# Mutating a nanobody against an Hsp20/alpha crystallin family protein

Target, an Hsp20/alpha crystallin family protein from a Lentisphaerota bacterium: MRFIMTDSANKITSNQSAIENIEIMPPVDILEDNEAFTMHFEVPGSNASSVKLEVENGILSLECASTLRRGKRPVLFKRIFRLSRAVDVNKITAKSADGVLTLVLPKAEHVKPIKIAVS

Starting nanobody, numbered sequentially along the chain: QVQLQESGGGLVQPGGSLRLSCAASGSISDLESIGWYRQDPGKGRELVALIFSEGILLYAGSVKGRFTISRDNAKNTVYLEMSSLKPEDTAVYYCNASVRIGRYRLESFWGQGTQVTVSS

Modelled complex:
């Protein structure tokens, strides 16, 4: 997956739909170890082709269309998140499966623990 | 969980000012972000301003320089100071909080909304 650099503050607004979407901020699980953060977004009814992910100035913007409906109105998942300064944004990867969007956000090398040898 | 209560909306002339308040209660000790969105009828909700847990502020380009978001942690209250108001700022303004629930989960919560009307 490839990230597109945009001004996220100006591009997050949903524009001019003939049928108004039901916008939902998806819940997310965030796990951390020494190497990376992992995010699991609950986005049922979505797939990789419907996902838009952007990072600009440390702000992650998620938008993805869903096959779900509330009444006749389509569901659109939208979320904005501030990434830790520790994240190497050039190495973020994303995978969509079974209504879960999984991001792996590797930590930059300079923020990982350094083991100090003792003699 | 988290409850959010907005206040401060109303009718104002172009060029005027308003201050919106959002009182937060419940399990808010692990706030990831809190702030404001707005919605015109028939349109999606758009970001206005957010405060992230480390104090980083984010503003929509359309309000930057005119709106100021701030937080009073002692009162668990977030404010939106709106100045130089324009008719296009007319909307229902919603408070939103993203909160860490338990060990891993972030969930979002919305207030009921407050109407701001800028009549030309």
């Amino acid at each position: 997956m490839r990230f597109i650099m945009t001004d996220s503050a100006n591009k997050i607004t949903s524009n001019q739909s003939a049928i108004e979407n039901i916008e939902i901020m998806p819940p997310v699980d965030i796990l951390e170890d020494n190497e990376a953060f992992t995010m699991h977004f609950e986005v049922p009814g979505s797939n990789a082709s419907s996902v838009k992910l952007e990072v600009e100035n440390g702000i992650l913007s998620l938008e993805c269309a869903s096959t779900l409906r509330r009444g006749k109105r389509p569901v659109l998942f939208k979320r904005i998140f501030r990434l830790s300064r520790a994240v190497d944004v050039n190495k973020i990867t994303a995978k969509s499966a079974d209504g879960v969007l999984t991001l792996v956000l590797p930590k930059a090398e300079h923020v990982k623990p350094i083991k100090i040898a003792v003699s | 969980q988290v409850q959010l209560q907005e206040s401060g909306g109303g009718l104002v002339q172009p060029g005027g000012s308003l201050r919106l308040s959002c009182a937060a209660s419940g399990s808010i000790s692990d706030l990831e972000s809190i702030g404001w969105y707005r919605q015109d009828p028939g349109k999606g909700r758009e970001l206005v301003a957010l405060i992230f847990s480390e104090g980083i502020l984010l503003y929509a380009g359309s309000v930057k320089g005119r709106f100021t978001i701030s937080r009073d942690n002692a009162k668990n209250t977030v404010y939106l100071e709106m100045s130089s108001l324009k008719p296009e700022d007319t909307a229902v303004y919603y408070c939103n909080a993203s909160v860490r629930i338990g060990r891993y989960r972030l969930e979002s919560f919305w207030g009921q909304g407050t109407q701001v009307t800028v009549s030309s």

Every structure and effect on binding here was predicted by computation, not measured.

## 1. I56A and L106N

In the starting binder, the first reference, I56 in CDR2 lay against target R82. L106 in CDR3 paired backbones with target V28 and packed against V28, I30 and F81. Predicted classification: strongly affinity-reducing.

No reliable pose emerged. Burying a polar asparagine among hydrophobic residues was a plausible cost, but the shortening at 56 could also have contributed.

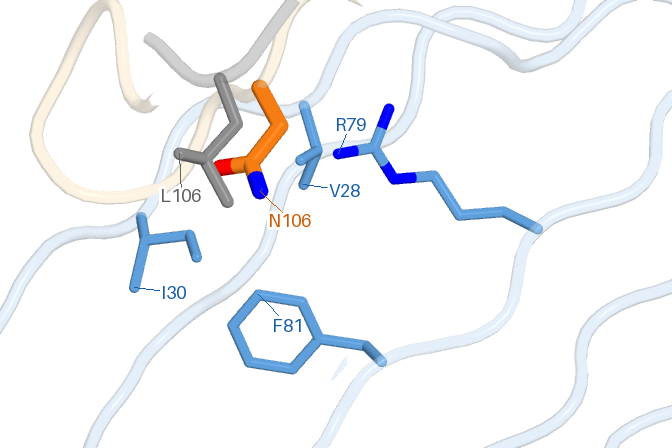
L106N laid onto the reference pose near target V28, I30, R79 and F81, with the old side chain gray, the new one orange and target residues blue. Throughout, dashed lines are the polar contacts of just the one model drawn; the text goes by what most predictions agree on, which may be fewer bonds.

## 2. S98I

Binder S98 in CDR3 hydrogen-bonded to target R79. The mutation was predicted to weaken affinity greatly.

The mutant could not be placed with confidence. Isoleucine has no side-chain hydrogen-bond acceptor, and its branched bulk probably suited the arginine's charged tip poorly.

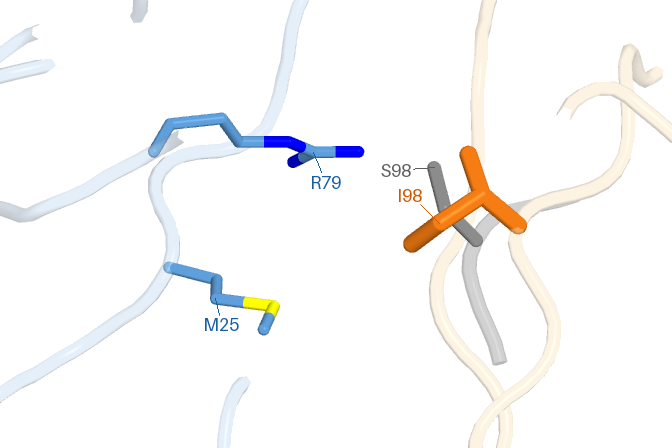
S98I beside target M25 and R79.

## 3. F52L and I56Y

In CDR2, F52 rested on target I59 and R82, and I56 also touched R82. With these mutations, predicted binding dropped sharply.

The binding mode became uncertain. Leucine may have covered less surface than the flat ring, or tyrosine may have crowded R82; the pair did not separate these possibilities.

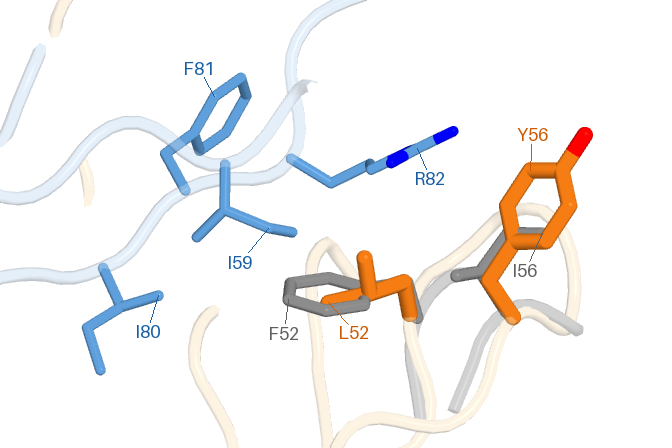
F52L and I56Y laid onto the reference pose near target I59, I80, F81 and R82.

## 4. N96L and R105F

In CDR3, N96 touched target M25, while R105 lay against target P27 and formed salt bridges with D29 and E42. The mutant was computed to be strongly affinity-reducing.

It had no dependable pose. Phenylalanine could not balance the acidic pair, a likely penalty, although the effect of N96L remained unresolved.

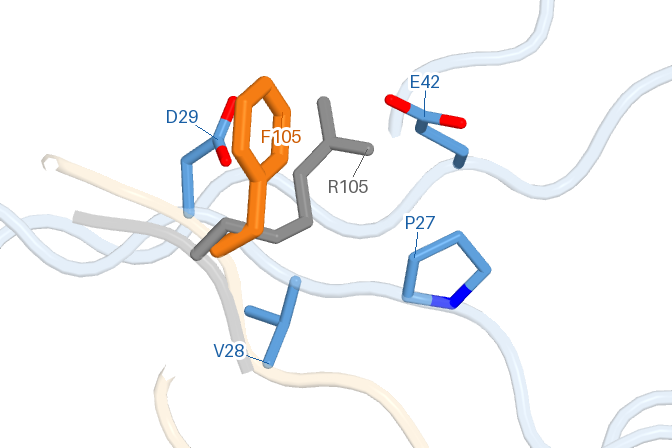
R105F laid onto the reference pose near target P27, V28, D29 and E42.

## 5. S108A

Binder S108 in CDR3 sat against M25 in a target loop. Removing its hydroxyl improved predicted affinity greatly, and this mutant became the reference.

A108 kept the M25 contact, while the pose shifted and binder L58 reached target I59. A small nonpolar side chain probably matched methionine better than a hydroxyl did, and may have let the binder settle more favorably.

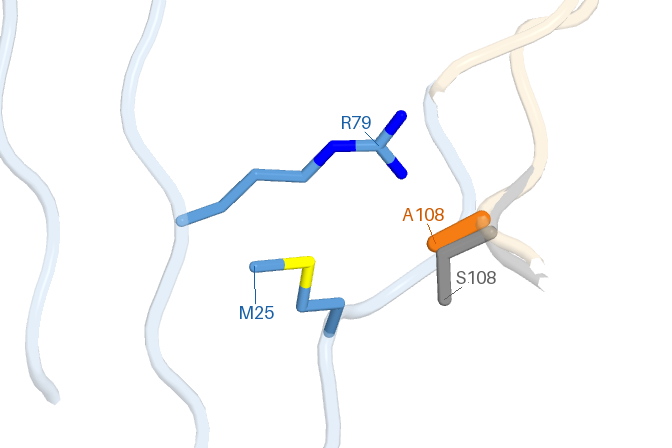
S108A beside target M25 and R79.

## 6. L58I and L106Y

L58 in CDR2 made the new contact with target I59. Binder L106 paired with the target V28 backbone and nestled against V28, I30 and F81. Modelled binding fell steeply.

No convincing complex formed. Isoleucine branches closer to the backbone and tyrosine needs more room, so either could have disturbed packing; this mutant alone could not assign the loss.

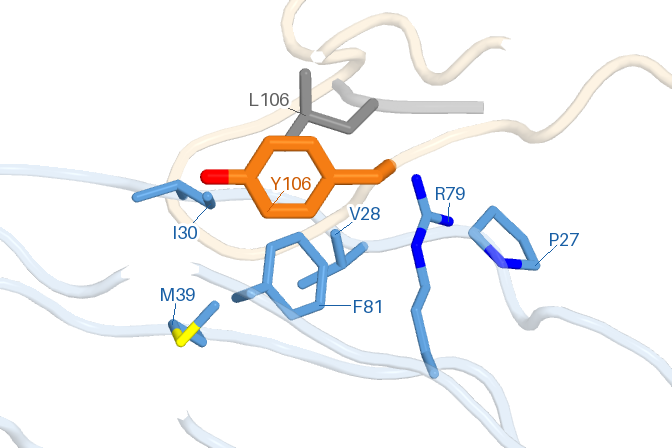
L106Y laid onto the reference pose near target V28, I30, R79 and F81.

## 7. I56V and E107L

Binder I56 packed against target R82, and E107 in CDR3 only grazed target P27 and R79. Predicted classification: affinity-enhancing. Both mutations entered the reference.

V56 still touched R82. L107 now packed on P27, while binder R105 lost its contact with that proline. Leucine plausibly suited the nonpolar ring better than glutamate, though this pair did not isolate its contribution.

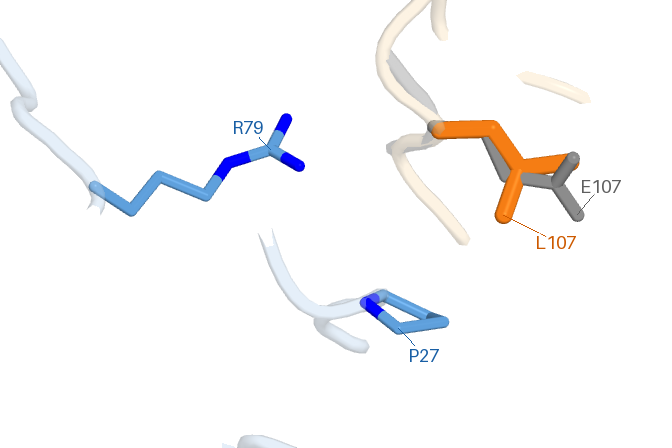
E107L beside target P27 and R79.

## 8. R105N

Binder R105 formed salt bridges with target D29 and E42. Asparagine was predicted to weaken affinity severely.

The model found no trustworthy pose. A short, neutral amide apparently could not replace arginine's reach and positive charge, despite being polar.

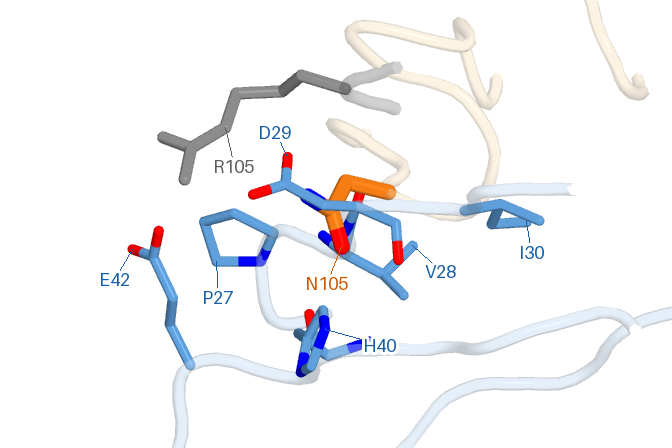
R105N laid onto the reference pose near target D29, H40 and E42.

## 9. L107E

Binder L107 rested on target P27, and this mutation restored the original glutamate while keeping V56. Computed binding dropped.

E107 again barely reached P27 and R79, and binder R105 returned to P27. The reversion showed that leucine helped in its own right, probably through hydrophobic packing on the proline.

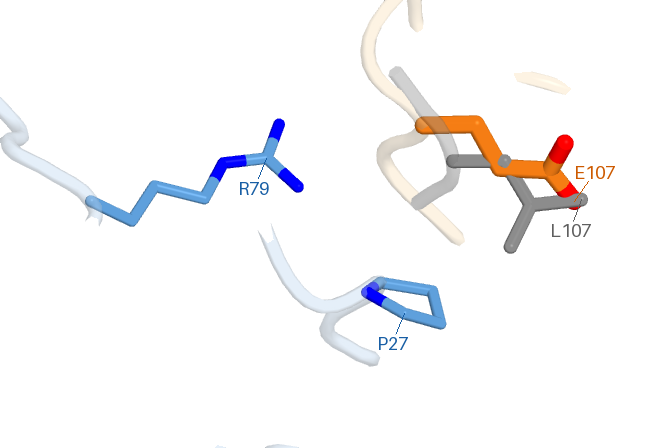
L107E beside target P27 and R79.

## 10. R105M

Binder R105 still bridged target D29 and E42. The methionine mutant was classed as strongly affinity-reducing in the prediction.

Its placement was unreliable. Methionine kept a long, flexible chain but no charge. Together with the asparagine result, this suggested that the site needed the salt bridges, with neither length nor polarity sufficient alone.

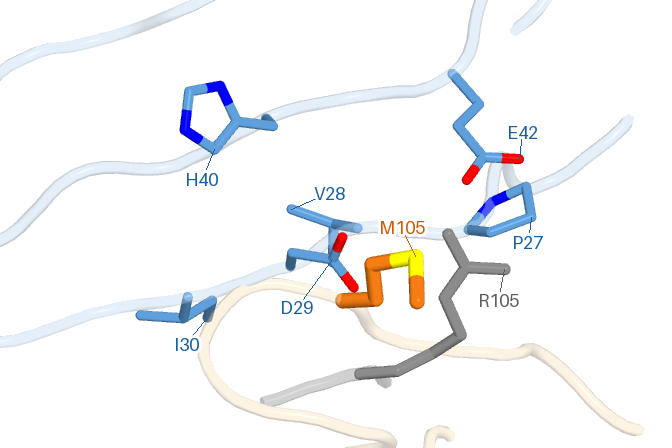
R105M laid onto the reference pose near target D29, H40 and E42.

## 11. V99I and A108S

In CDR3, V99 had no persistent target contact, and A108 touched target M25. The pair greatly weakened predicted affinity.

I99 also made no lasting contact, and S108 remained against M25, so the contacts did not explain the loss. Restoring the hydroxyl was a likely cause given mutant 5, but an indirect effect of V99I was possible.

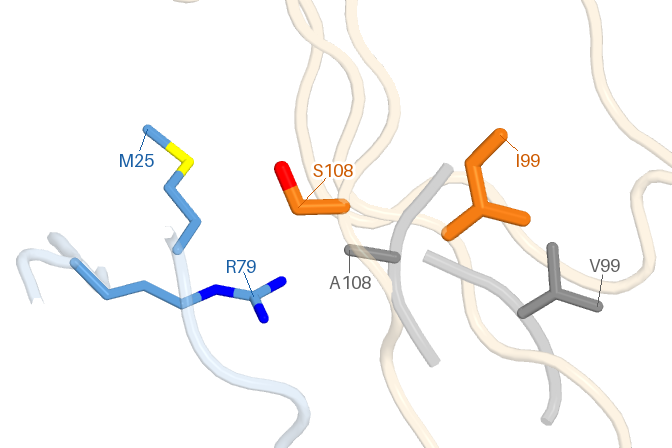
A108S and V99I, with target M25 and R79.

## 12. S98D

Binder S98 hydrogen-bonded to target R79. With aspartate, predicted binding stayed about level, and the reference kept serine.

D98 formed a salt bridge with R79, while binder framework Y37 lost contact with target M25. That loss, or the cost of stripping water from a carboxylate, may have offset the charge pairing.

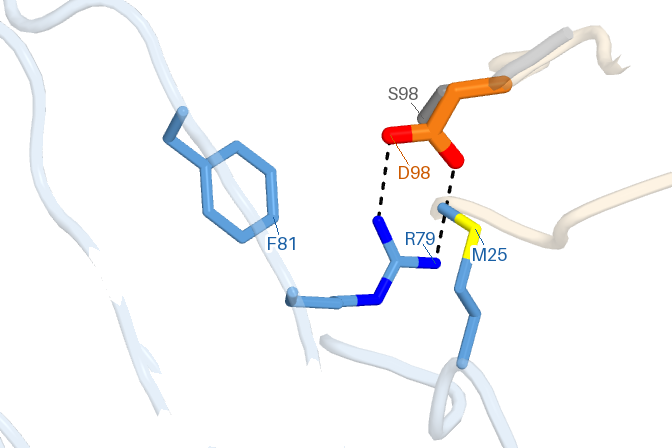
S98D beside target M25, R79 and F81.

## 13. L107R and A108Y

Binder L107 and A108 packed on target loop residues P27 and M25, respectively. Predicted classification: strongly affinity-reducing.

The binder adopted another pose, with R107 making no stable contact and Y108 lying against target E42. Charge at 107, bulk at 108 or both probably disrupted the fit to this nonpolar stretch.

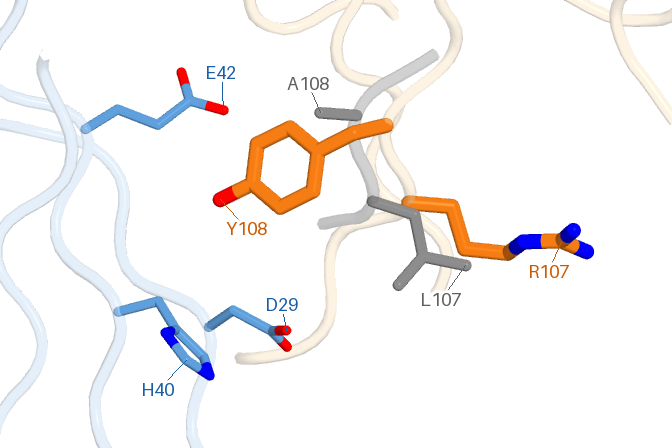
A108Y and L107R near target D29, H40 and E42, with the old binder laid onto the new pose.

## 14. F52Y and L107K

Binder F52 lay on target I59 and R82, and L107 on target P27. These mutations were expected to weaken affinity greatly.

The pose shifted: Y52 met target I24, and K107 had no consistent partner. Both mutations added polarity to a packing side chain, and either might have been responsible.

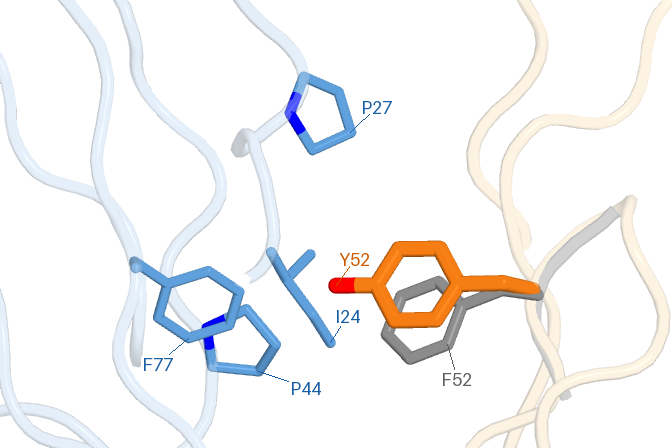
F52Y near target I24, P27, P44 and F77, with the old binder laid onto the new pose.

## 15. F52H

Binder F52, against target I59 and R82, was changed alone. Modelled binding dropped sharply.

H52 touched target I24 in a different pose. The smaller, more polar ring apparently could not maintain phenylalanine's packing on I59 and the arginine side chain.

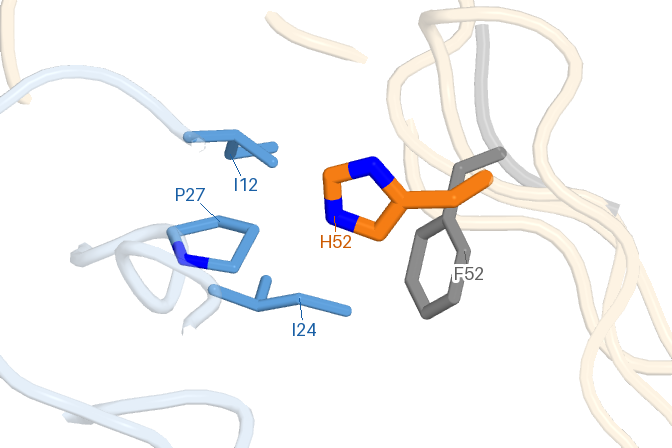
F52H near target I12, I24 and P27, with the old binder laid onto the new pose.

## 16. F52W and A108G

Binder F52 covered target I59 and R82, while A108 contacted target M25. The computed effect was strongly affinity-reducing.

No pose was well supported. Tryptophan may have been too large, while glycine removed a packing methyl and added backbone flexibility. Their effects could not be separated.

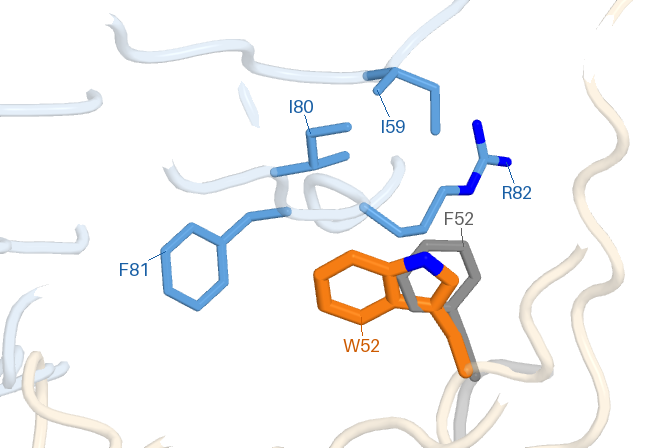
F52W laid onto the reference pose near target I59, I80, F81 and R82.

## 17. S98R and A108D

Binder S98 hydrogen-bonded to target R79, and A108 lay against target M25. Predicted affinity weakened greatly.

In a different pose, R98 hydrogen-bonded to the target N90 backbone and D108 lacked a regular contact. The original arrangement would have put arginine beside arginine and a carboxylate against methionine, both plausibly unfavorable.

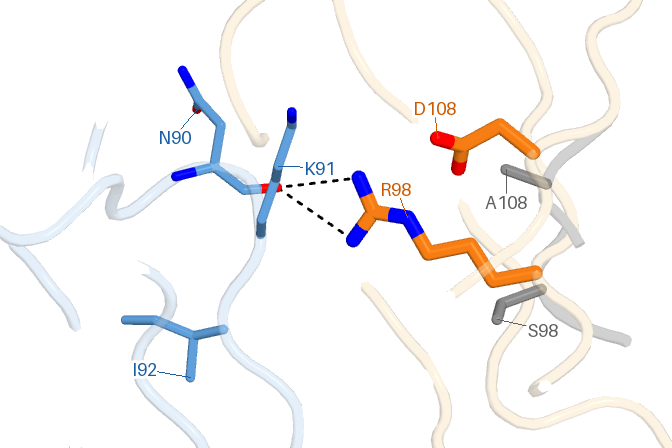
S98R and A108D near target N90, K91 and I92, with the old binder laid onto the new pose.

## 18. E54D and L106Y

In this reference, E54 in CDR2 packed against target R82, without the salt bridge seen at the start. Binder L106 paired backbones with target V28 and packed on V28 and I30. Predicted binding rose, and both mutations were carried forward.

D54 kept the R82 packing and added a salt bridge. Y106 preserved the V28 pairing, packed on I30 and F81, and made a hydrogen bond with R79 involving the backbone. Binder E32 gained a hydrogen bond to the target R82 backbone, and binder L50 and F52 reached target I80.

The shorter acid may have aligned better with R82, and the ring may have filled the hydrophobic patch, but neither was tested alone. L106Y had also appeared in mutant 6, so that loss probably depended on L58I or the earlier background.

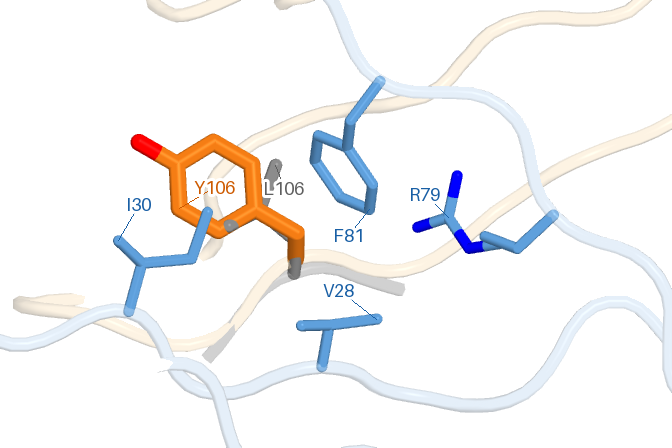
L106Y beside target V28, I30, R79 and F81.

## 19. S98H and A108S

Binder S98 retained its hydrogen bond to target R79, and A108 its contact with target M25. Predicted classification: strongly affinity-reducing.

The complex could not be modelled confidently. Histidine may have crowded R79, but serine at 108 had already proved less favorable than alanine, so the loss could not be pinned on S98H.

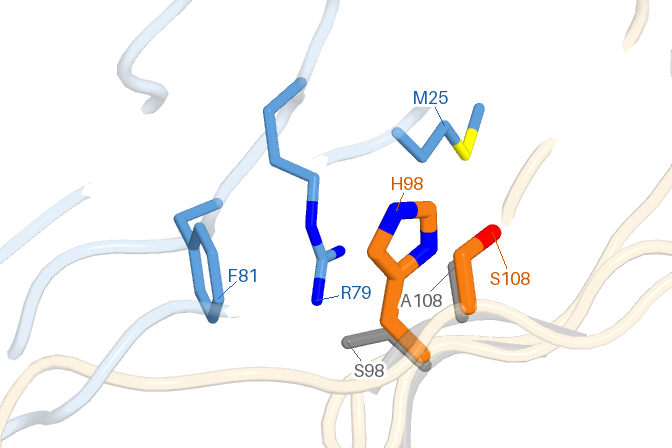
S98H and A108S laid onto the reference pose near target M25, R79 and F81.

## Final design and the target's preferences

The best design was mutant 18, carrying E54D, I56V, L106Y, E107L and S108A. Its interface was modelled confidently, and its predicted binding was far better than the starting nanobody's.

Final sequence: QVQLQESGGGLVQPGGSLRLSCAASGSISDLESIGWYRQDPGKGRELVALIFSDGVLLYAGSVKGRFTISRDNAKNTVYLEMSSLKPEDTAVYYCNASVRIGRYRYLAFWGQGTQVTVSS

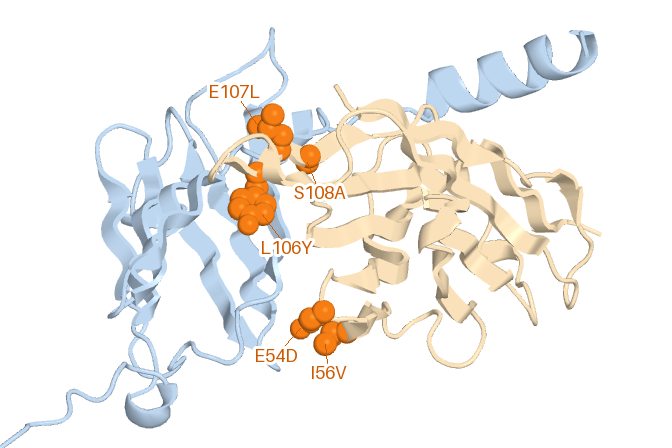
The whole final complex, with the target pale blue, the binder pale orange and side chains that differ from the start as orange spheres.

The predictions favored a CDR3 running along the target strand, with the backbones of binder Y104 and Y106 paired to target I30 and V28. Position 106 suited a large hydrophobic side chain, either leucine or, alongside D54, tyrosine. The target loop favored nonpolar partners: leucine at binder 107 for P27, and a small alanine at 108 for M25, which binder Y37, N96 and W110 also touched.

Target D29 and E42 called for arginine at binder 105, and target R79 for a small hydrogen-bond acceptor at 98, serine or aspartate. In CDR2, the predictions favored phenylalanine at 52 against target I59, I80 and R82. The best design surrounded it with D54 and V56 on R82 and L58 on I59.

The clearest changes to avoid were neutralizing 105, histidine at 52, isoleucine at 98, glutamate at 107 and serine at 108. On weaker evidence from paired mutations, the predictions also disfavored other replacements of F52, large residues at 98, asparagine at 106, positive charge at 107, and bulk, charge or glycine at 108.